Client: The target is an acylphosphatase-like domain-containing protein from Bacteroidota, and the binder is an antibody Fv. How does the starting design sit?

Target sequence: MTTCSMITFHRATYDDGFGFACMQAAYKLGICGRMDYSPFQGVTILAEGEEDNLSAFIDWIIQHAGYINHFSNQQLNRQPFNYKEFDIYRHTA

Starting design: VH: EVQLVESGGGLVQPGGSLRLSCAASGFTDEFDKDHWVRQAPGKGLEWVARIFLYRSRTRYADSVKGRFTISADTSKNTAYLQMNSLRAEDTAVYYCSREALFGGRYLDVWGQGTLVTVSS VL: DIQMTQSPSSLSASVGDRVTITCRASQDIDDRLAWYQQKPGKAPKLLIYSADTLQSGVPSRFSGSRSGTDFTLTISSLQPEDFATYYCQQYDSFPWTFGQGTKVEIK

In silico complex, binder last:
């Protein structure tokens, strides 16, 4: 069953390759969606995939994000967005 | 290309134990999921167990829960099925199988099977 | 548990025939259905996943379709190597379950 989650947190650094590693993990797990991040609003990930794989993706984020603040994982009670891939969107302000 | 080879089947008395092995060759990944599927002689396929290698998460069919344990040794690229308290109805060919890459969930790689006979 | 009801249990056909095998899920499984072929003494071989997607290396005479909870495997022109037993399997939720199989025999 495909499920959807919104994952939010703040990270002190982003130049350590986390975004690319996150895309690779999502790809390996069949997770589609998007990561939006900005210096002021932090990271928001909209992710959808099979329940076990999505759970593993969220665990992977916790294990690999390093020091993070204000972590939230909210399972969305809605139909999937039907993303075709996992993309990263950077916002400067 | 991944290949799976089962071993450890044989004849055992009811109440006995066996450990099956599933050796993998080729590419492996931390997100691999390994399954055991069995087939009683002349019967259909029955899913038995799964291990999700990432943090070793396991699932079992009700018919084997508490008696069978699936595990893996990633340093040897090998999954195991420890079968305890065996019963006649556990007699089957046991296949190991692997889920498709990229979260596919379907079983695209199968081993040749190993026969387990539980008979007094 | 999701029950997969497969029909027919067996059929006899000649080379060149169009063969249709059906599988019904006891609840909605979306497109999370696979078809396998198994020859005597051999492991199952994946033919179709996601209800209608052909696995790499599988001949194009095989096709799958879905209507609600009804799923169909079609062999457009039966070949000698297609005489086997076919299984559907749902992978929507655990425990994963198979249909009872359809044996395709030479008429």
């Amino acid at each position: 069953m495909t499920t959807c989650s919104m994952i939010t947190f703040h990270r002190a650094t982003y130049d350590d390759g986390f975004g690319f590693a996150c895309m690779q993990a999502a790809y390996k797990l069949g997770i589609c969606g998007r990561m939006d991040y900005s210096p002021f609003q932090g990271v928001t990930i909209l992710a959808e995939g099979e329940e076990d794989n999505l759970s593993a993706f969220i665990d992977w984020i916790i294990q690999h994000a390093g020091y993070i603040n204000h972590f939230s994982n909210q399972q969305l009670n809605r139909q999937p967005f039907n993303y075709k891939e996992f993309d990263i969107y950077r916002h400067t302000a | 290309e991944v290949q799976l080879v089962e071993s450890g089947g044989g004849l055992v008395q009811p109440g006995g134990s066996l450990r099956l092995s599933c050796a993998a060759s080729g590419f492996t990944d931390e997100f691999d999921k390994d399954h055991w599927v069995r087939q009683a002689p002349g019967k259909g396929l029955e899913w038995v167990a799964r291990i999700f290698l990432y943090r070793s998460r396991t699932r079992y069919a009700d018919s084997v829960k508490g008696r069978f344990t699936i595990s893996a040794d990633t340093s040897k690229n090998t999954a195991y099925l420890q079968m305890n308290s065996l019963r006649a109805e556990d007699t089957a060919v046991y296949y190991c199988s692997r889920e498709a890459l990229f979260g596919g969930r379907y079983l695209d790689v199968w081993g040749q099977g190993t026969l387990v006979t539980v008979s007094s | 548990d999701i029950q997969m009801t497969q029909s027919p249990s067996s059929l006899s056909a000649s080379v060149g025939d169009r063969v249709t095998i059906t599988c019904r899920a006891s609840q909605d499984i979306d497109d999370r259905l696979a078809w396998y072929q198994q020859k005597p003494g051999k492991a199952p071989k994946l033919l179709i996943y996601s209800a209608d997607t052909l696995q790499s290396g599988v001949p194009s005479r095989f096709s799958g379709s879905r209507s609600g909870t009804d799923f169909t495997l079609t062999i457009s022109s039966l070949q000698p190597e297609d005489f086997a037993t076919y299984y559907c399997q749902q992978y929507d939720s655990f425990p994963w379950t198979f249909g009872q199989g359809t044996k395709v025999e030479i008429k």

Consultant: All structures and changes in binding here are predicted, not measured. Numbering is sequential along each chain, with HC for heavy and LC for light.

The HC loops lie across target helices. HC Phe31 packs against target Ala25, Lys28, Leu29 and Trp60, HC Phe52 against Ala56, and HC Tyr54 against Ala56 and Trp60. Salt bridges join HC Asp29 to target Lys28, HC Arg50 and Arg59 to Asp52, HC Arg57 to Asp59, and HC Arg105 to Glu50. HC Lys33 hydrogen-bonds to target Asn53, while LC Arg32 and Asp92 meet the target's N-terminus. This design is our first reference, the best so far.

Client: Would swapping the reference for the HC Arg55His variant improve predicted binding?

Consultant: No, it is a large predicted setback. In CDR-H2, the arginine only grazes target Asp59 and Gln63, yet with histidine no reliable pose emerges. Such light contacts do not explain the loss.

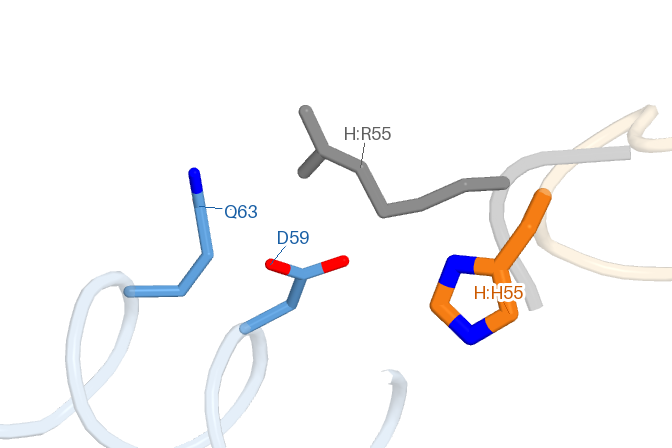
HC Arg55His overlaid on the reference pose near target Asp59 and Gln63, with the old side chain gray, the new one orange and target residues blue. Dashes in these pictures mark polar contacts in a single prediction; the text counts only contacts that most of the models share.

Client: Does HC Phe52His raise, lower or preserve predicted binding?

Consultant: It lowers it sharply in the prediction. The CDR-H2 phenylalanine rests on target Ala56, whereas the histidine variant has no dependable placement. A smaller, more polar ring probably suits that nonpolar spot poorly.

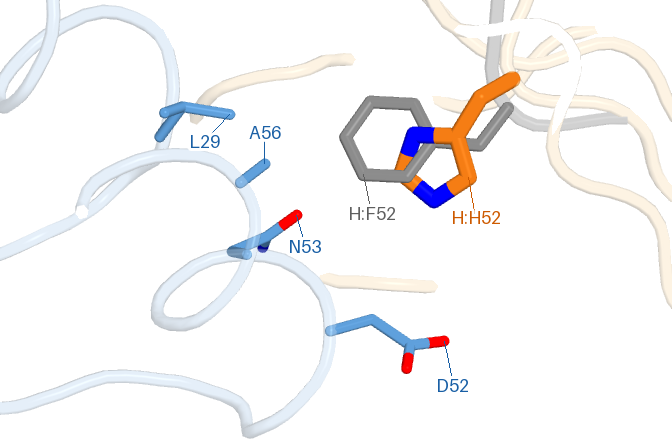
HC Phe52His overlaid on the reference pose near target Leu29, Asp52, Asn53 and Ala56.

Client: Is HC Phe102Trp expected to damage the interface?

Consultant: No, predicted binding holds, and the reference stays. This CDR-H3 residue trades a backbone hydrogen bond with target Lys28 for packing against Tyr27 and Lys28. The loss and gain may roughly cancel.

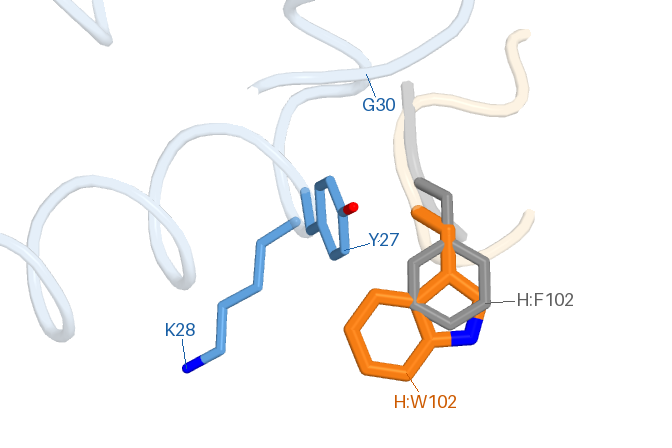
HC Phe102Trp beside target Tyr27, Lys28 and Gly30.

Client: How would you describe the predicted impact of HC Tyr54Ile?

Consultant: Negative, most likely. The CDR-H2 tyrosine lies against target Ala56 and Trp60, while isoleucine merely brushes them and Gln63. A short, branched side chain seems unable to cover the helix face as the ring does.

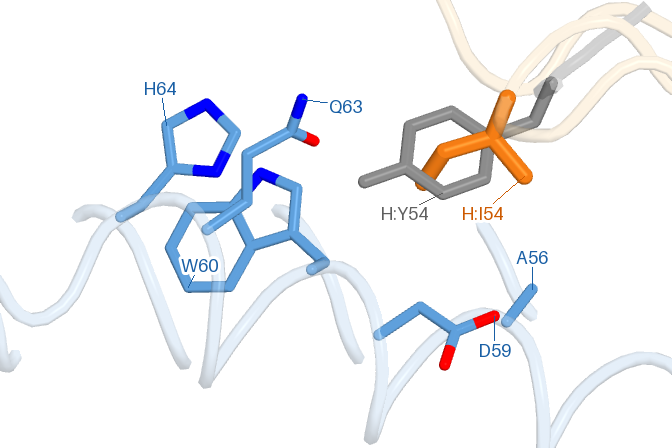
HC Tyr54Ile beside target Ala56, Trp60 and Gln63.

Client: Is the variant with HC Phe31Asp and Arg50Tyr predicted to bind more tightly or loosely than the reference?

Consultant: Much more loosely, by prediction, with no convincing pose. It puts a charge where the CDR-H1 phenylalanine meets target Leu29 and Trp60, and removes the CDR-H2 arginine's salt bridge to Asp52. Either could be responsible.

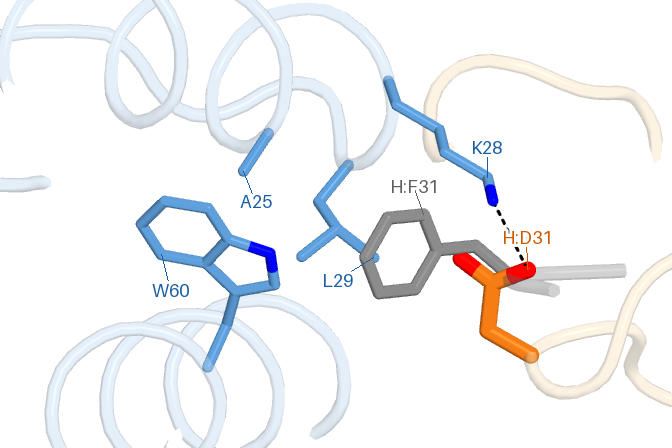
HC Phe31Asp beside target Ala25, Lys28, Leu29 and Trp60.

Client: Would moving to HC Arg57His, Phe102Gln and Gly103Ala with LC Arg32Ile improve predicted binding?

Consultant: No, that is a predicted setback. HC His57 gives up arginine's bonds to target Ser55 and Asp59, and LC Ile32 lets go of Met1 and Thr2. HC positions 102 and 103 lose their backbone bonds to target Lys28, and the HC Arg105 bridge to Glu50 goes too. New hydrogen bonds from HC Gln102 to target Tyr27 and HC Tyr54 to Gln63 apparently cannot compensate.

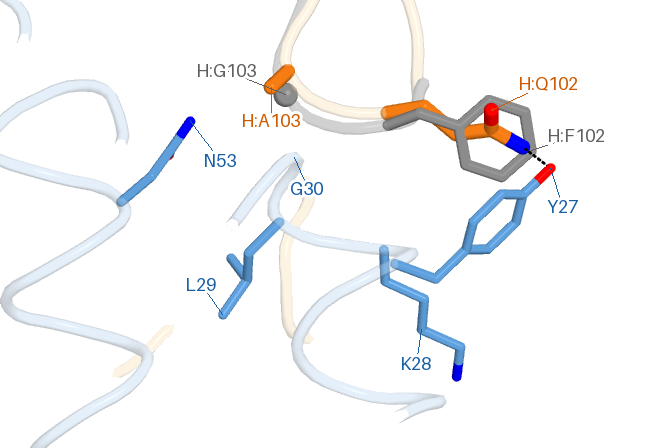
HC Phe102Gln and Gly103Ala beside target Tyr27, Lys28, Leu29 and Gly30.

Client: Does HC Arg55Asn raise, lower or preserve predicted binding?

Consultant: It raises predicted binding, so this variant becomes the reference. Asparagine only skims target Ala56 and Asp59, much as arginine skimmed Asp59 and Gln63, but neighbouring HC Tyr54 gains a hydrogen bond to Gln63. The benefit may be indirect, with asparagine suiting the loop's shape better than arginine or histidine.

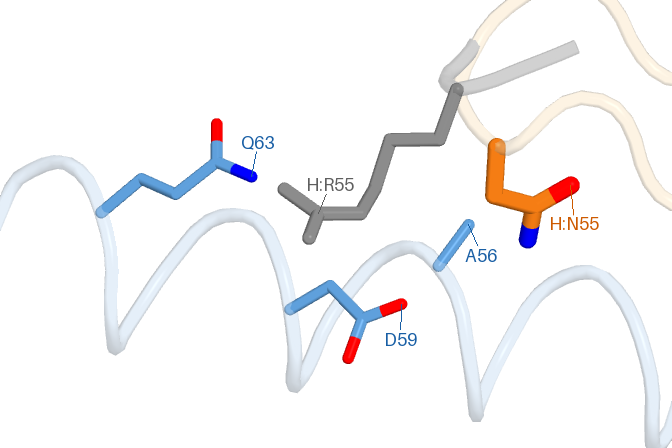
HC Arg55Asn beside target Ala56, Asp59 and Gln63.

Client: Are HC Phe31Leu, Tyr54His and Arg105Ala with LC Arg32Lys expected to damage the interface?

Consultant: Yes, predicted binding suffers badly, and the pose becomes uncertain. Both rings that meet target Trp60 are replaced, along with the arginines that bond to Glu50 and Thr2. Thinner aromatic packing is a plausible cause, but no replacement is isolated.

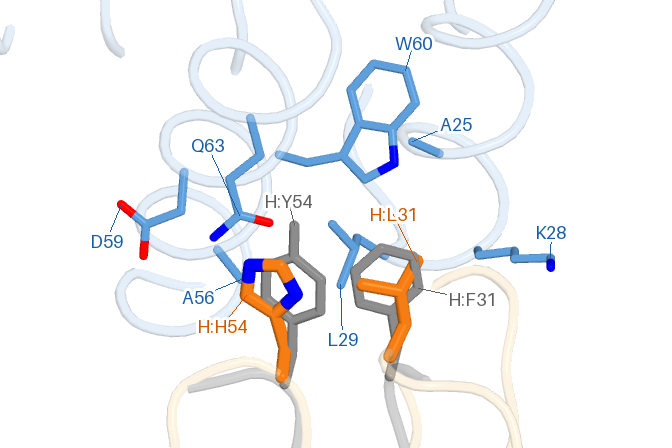
HC Tyr54His and Phe31Leu beside target Lys28, Leu29, Ala56, Trp60 and Gln63.

Client: What is the predicted impact of HC Phe52His, Tyr54Thr and Gly103Lys with LC Arg32Leu?

Consultant: Strongly negative, most likely, with no trustworthy pose. The variant replaces both rings over target Ala56, adds bulk where the glycine backbone bonds to Lys28, and removes the side chain that bonds to Thr2. HC Phe52His was very costly alone, so it may suffice here.

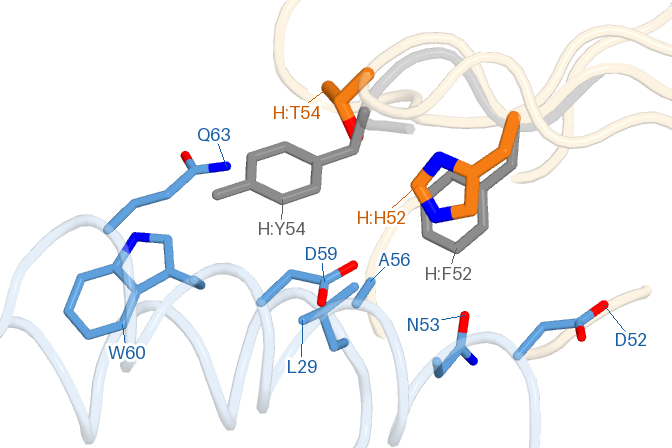
HC Tyr54Thr and Phe52His overlaid on the reference pose near target Asp52, Ala56, Trp60 and Gln63.

Client: Is the variant with HC Tyr54Leu, Arg57Ala, Leu101Pro and Arg105Lys a tighter or looser binder in the prediction?

Consultant: It is modelled as looser. HC Leu54 still packs on target Ala56 and Trp60 but cannot hydrogen-bond to Gln63. HC Ala57 loses the bond to target Ser55, HC Pro101 loses a faint touch on Lys28, and HC Lys105 meets Glu50 without a salt bridge. The pose also shifts, costing HC Phe52 its contact with target Asp52 and HC Phe102 its backbone bond, so blame is hard to assign.

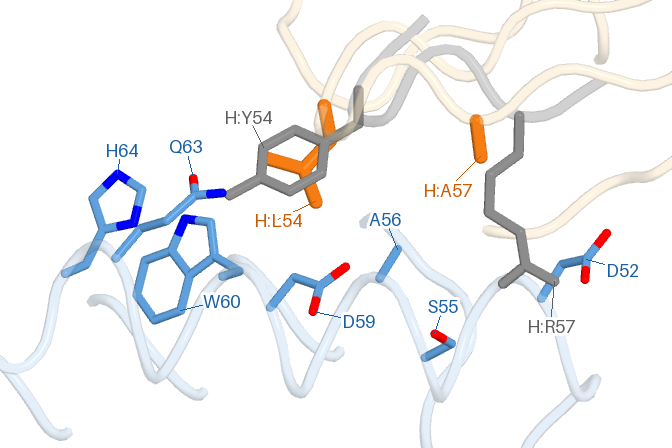
HC Tyr54Leu and Arg57Ala beside target Ser55, Ala56, Trp60 and Gln63.

Client: Would swapping the reference for HC Asn55Arg with Arg57Ile improve predicted binding?

Consultant: No, the prediction is a setback. The restored arginine forms a salt bridge with target Asp59, but isoleucine loses the hydrogen bond to Ser55, and HC Gly103 loses its backbone bond to Lys28. An added salt bridge need not make a better design.

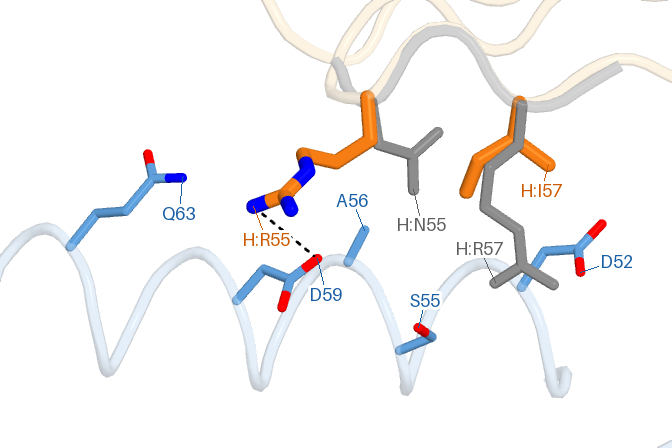
HC Asn55Arg and Arg57Ile beside target Ser55, Asp59 and Gln63.

Client: Does HC Lys33Thr raise, lower or preserve predicted binding?

Consultant: It lowers predicted binding greatly. The CDR-H1 lysine hydrogen-bonds to target Asn53, whereas threonine makes no lasting contact and the binder shifts. Lysine's reach, and perhaps its charge near this acidic region, seem to anchor the pose.

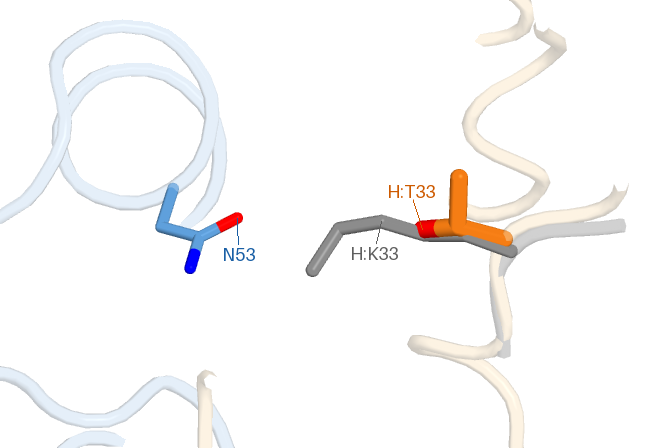
HC Lys33Thr beside target Asn53.

Client: Are HC Phe52Leu, Tyr54Phe, Asn55Arg and Arg57Lys expected to damage the interface?

Consultant: Yes, predicted binding suffers severely, and no credible pose remains. These replacements look mostly conservative, but they remove the ring against target Asp52 and Ala56 and the hydroxyl that can bond to Gln63. They also undo the favorable asparagine and alter the partner of target Ser55. Their effects cannot be separated.

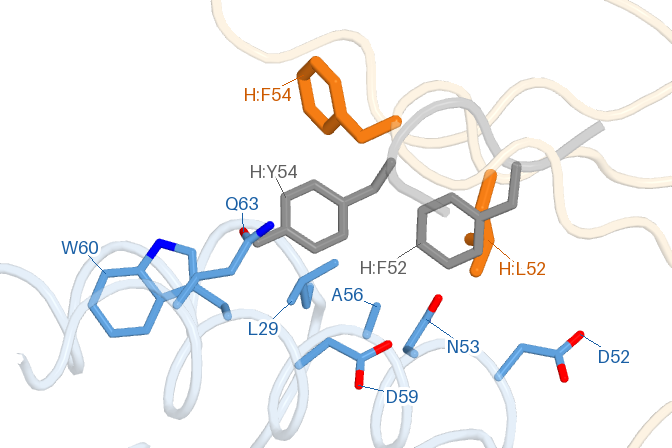
HC Tyr54Phe and Phe52Leu beside target Asp52, Ala56, Trp60 and Gln63.

Client: How would you describe the predicted impact of HC Arg57Lys with Arg105Thr?

Consultant: Positive, most likely, and both carry forward in the new reference. HC Lys57 exchanges arginine's hydrogen bond to target Ser55 for packing and a salt bridge with Asp52. HC Thr105 still rests on target Glu50, without the salt bridge. HC Phe31 loses contact with target Trp60, and HC Phe102 loses its backbone bond. The new pairing with target Asp52 may outweigh those losses, though neither replacement is tested alone.

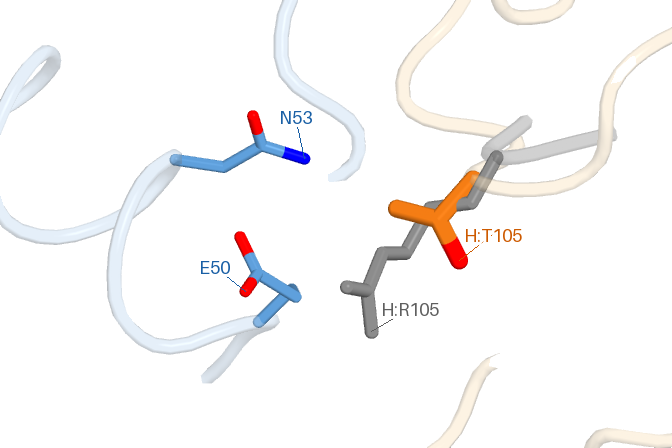
HC Arg105Thr beside target Glu50 and Asn53.

Client: Is the variant with HC Asp34Tyr and LC Asp92Glu, Phe94His and Trp96Tyr predicted to be tighter or looser?

Consultant: Tighter, by prediction, so it becomes the reference. HC position 34 has no stable target contact before or after. In CDR-L3, LC Glu92 keeps the backbone bond to target Met1, LC His94 grazes Glu50 as well as Asp52, and LC Tyr96 now brushes Glu50. HC Arg59 gains a salt bridge to target Glu51. The group may settle the binder against this acidic patch, but the direct contacts explain little.

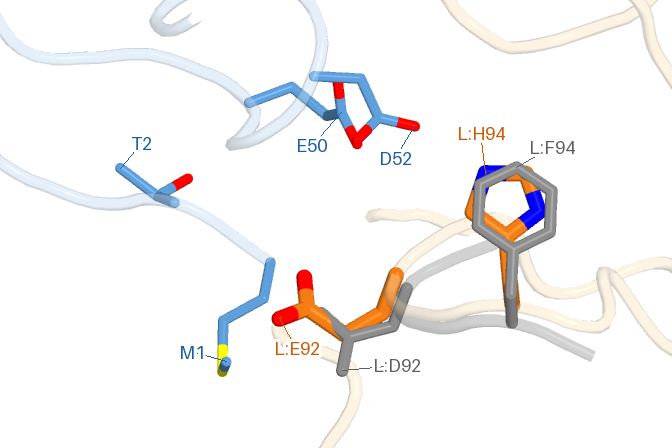
LC Asp92Glu and Phe94His beside target Met1, Thr2, Glu50 and Asp52.

Client: Would moving to HC Asp29Tyr, Phe31Arg, Phe52Gly and Phe102Arg improve predicted binding?

Consultant: No, it is a major predicted setback, without a well-defined pose. The salt bridge to target Lys28 is removed, as are both rings on Leu29. The new arginines replace residues touching that same lysine, so charge repulsion may compound the lost packing.

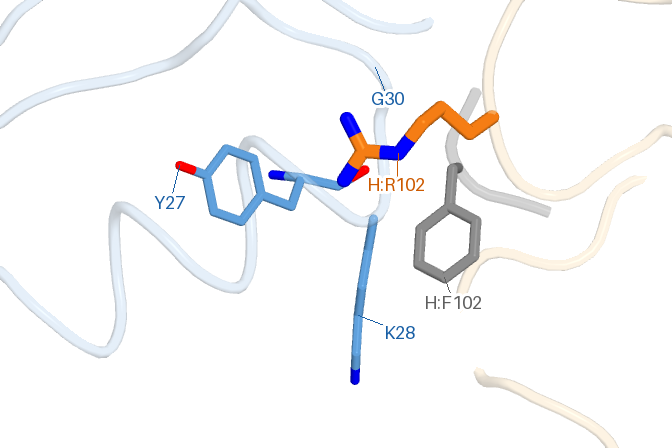
HC Phe102Arg overlaid on the reference pose near target Tyr27, Lys28 and Gly30.

Client: Which design is best overall?

Consultant: The one carrying HC Asp34Tyr, Arg55Asn, Arg57Lys and Arg105Thr with LC Asp92Glu, Phe94His and Trp96Tyr. It is predicted to bind far better than the start, with a confidently modelled interface.

Final design: VH: EVQLVESGGGLVQPGGSLRLSCAASGFTDEFDKYHWVRQAPGKGLEWVARIFLYNSKTRYADSVKGRFTISADTSKNTAYLQMNSLRAEDTAVYYCSREALFGGTYLDVWGQGTLVTVSS VL: DIQMTQSPSSLSASVGDRVTITCRASQDIDDRLAWYQQKPGKAPKLLIYSADTLQSGVPSRFSGSRSGTDFTLTISSLQPEDFATYYCQQYESHPYTFGQGTKVEIK

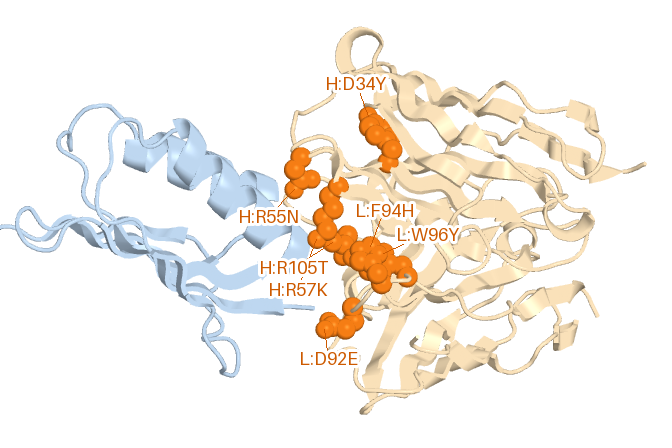
The whole final complex, with the target pale blue, the binder pale orange and side chains that differ from the start as orange spheres.

Client: What does this target want from a binder?

Consultant: The predictions favor aromatic rings on its helices: HC Phe31 against target Lys28 and Leu29, HC Phe52 against Leu29 and Ala56, and HC Tyr54 against Ala56 and Trp60, bonding to Gln63. They favor long, positive side chains nearby, with HC Lys33 reaching target Asn53, and HC Arg50, Lys57 and Arg59 around Asp52.

The best design also holds target Lys28 through HC Asp29 and the HC Gly103 backbone, and the N-terminus through LC Arg32 and Glu92, though the evidence there comes only from combined replacements. Asparagine is preferred at HC 55, tryptophan is tolerated at HC 102, and the HC 105 salt bridge appears dispensable.

The clearest things to avoid, by these predictions, are histidine at HC 52 or 55, isoleucine in place of HC Tyr54, and shortening HC Lys33 to threonine.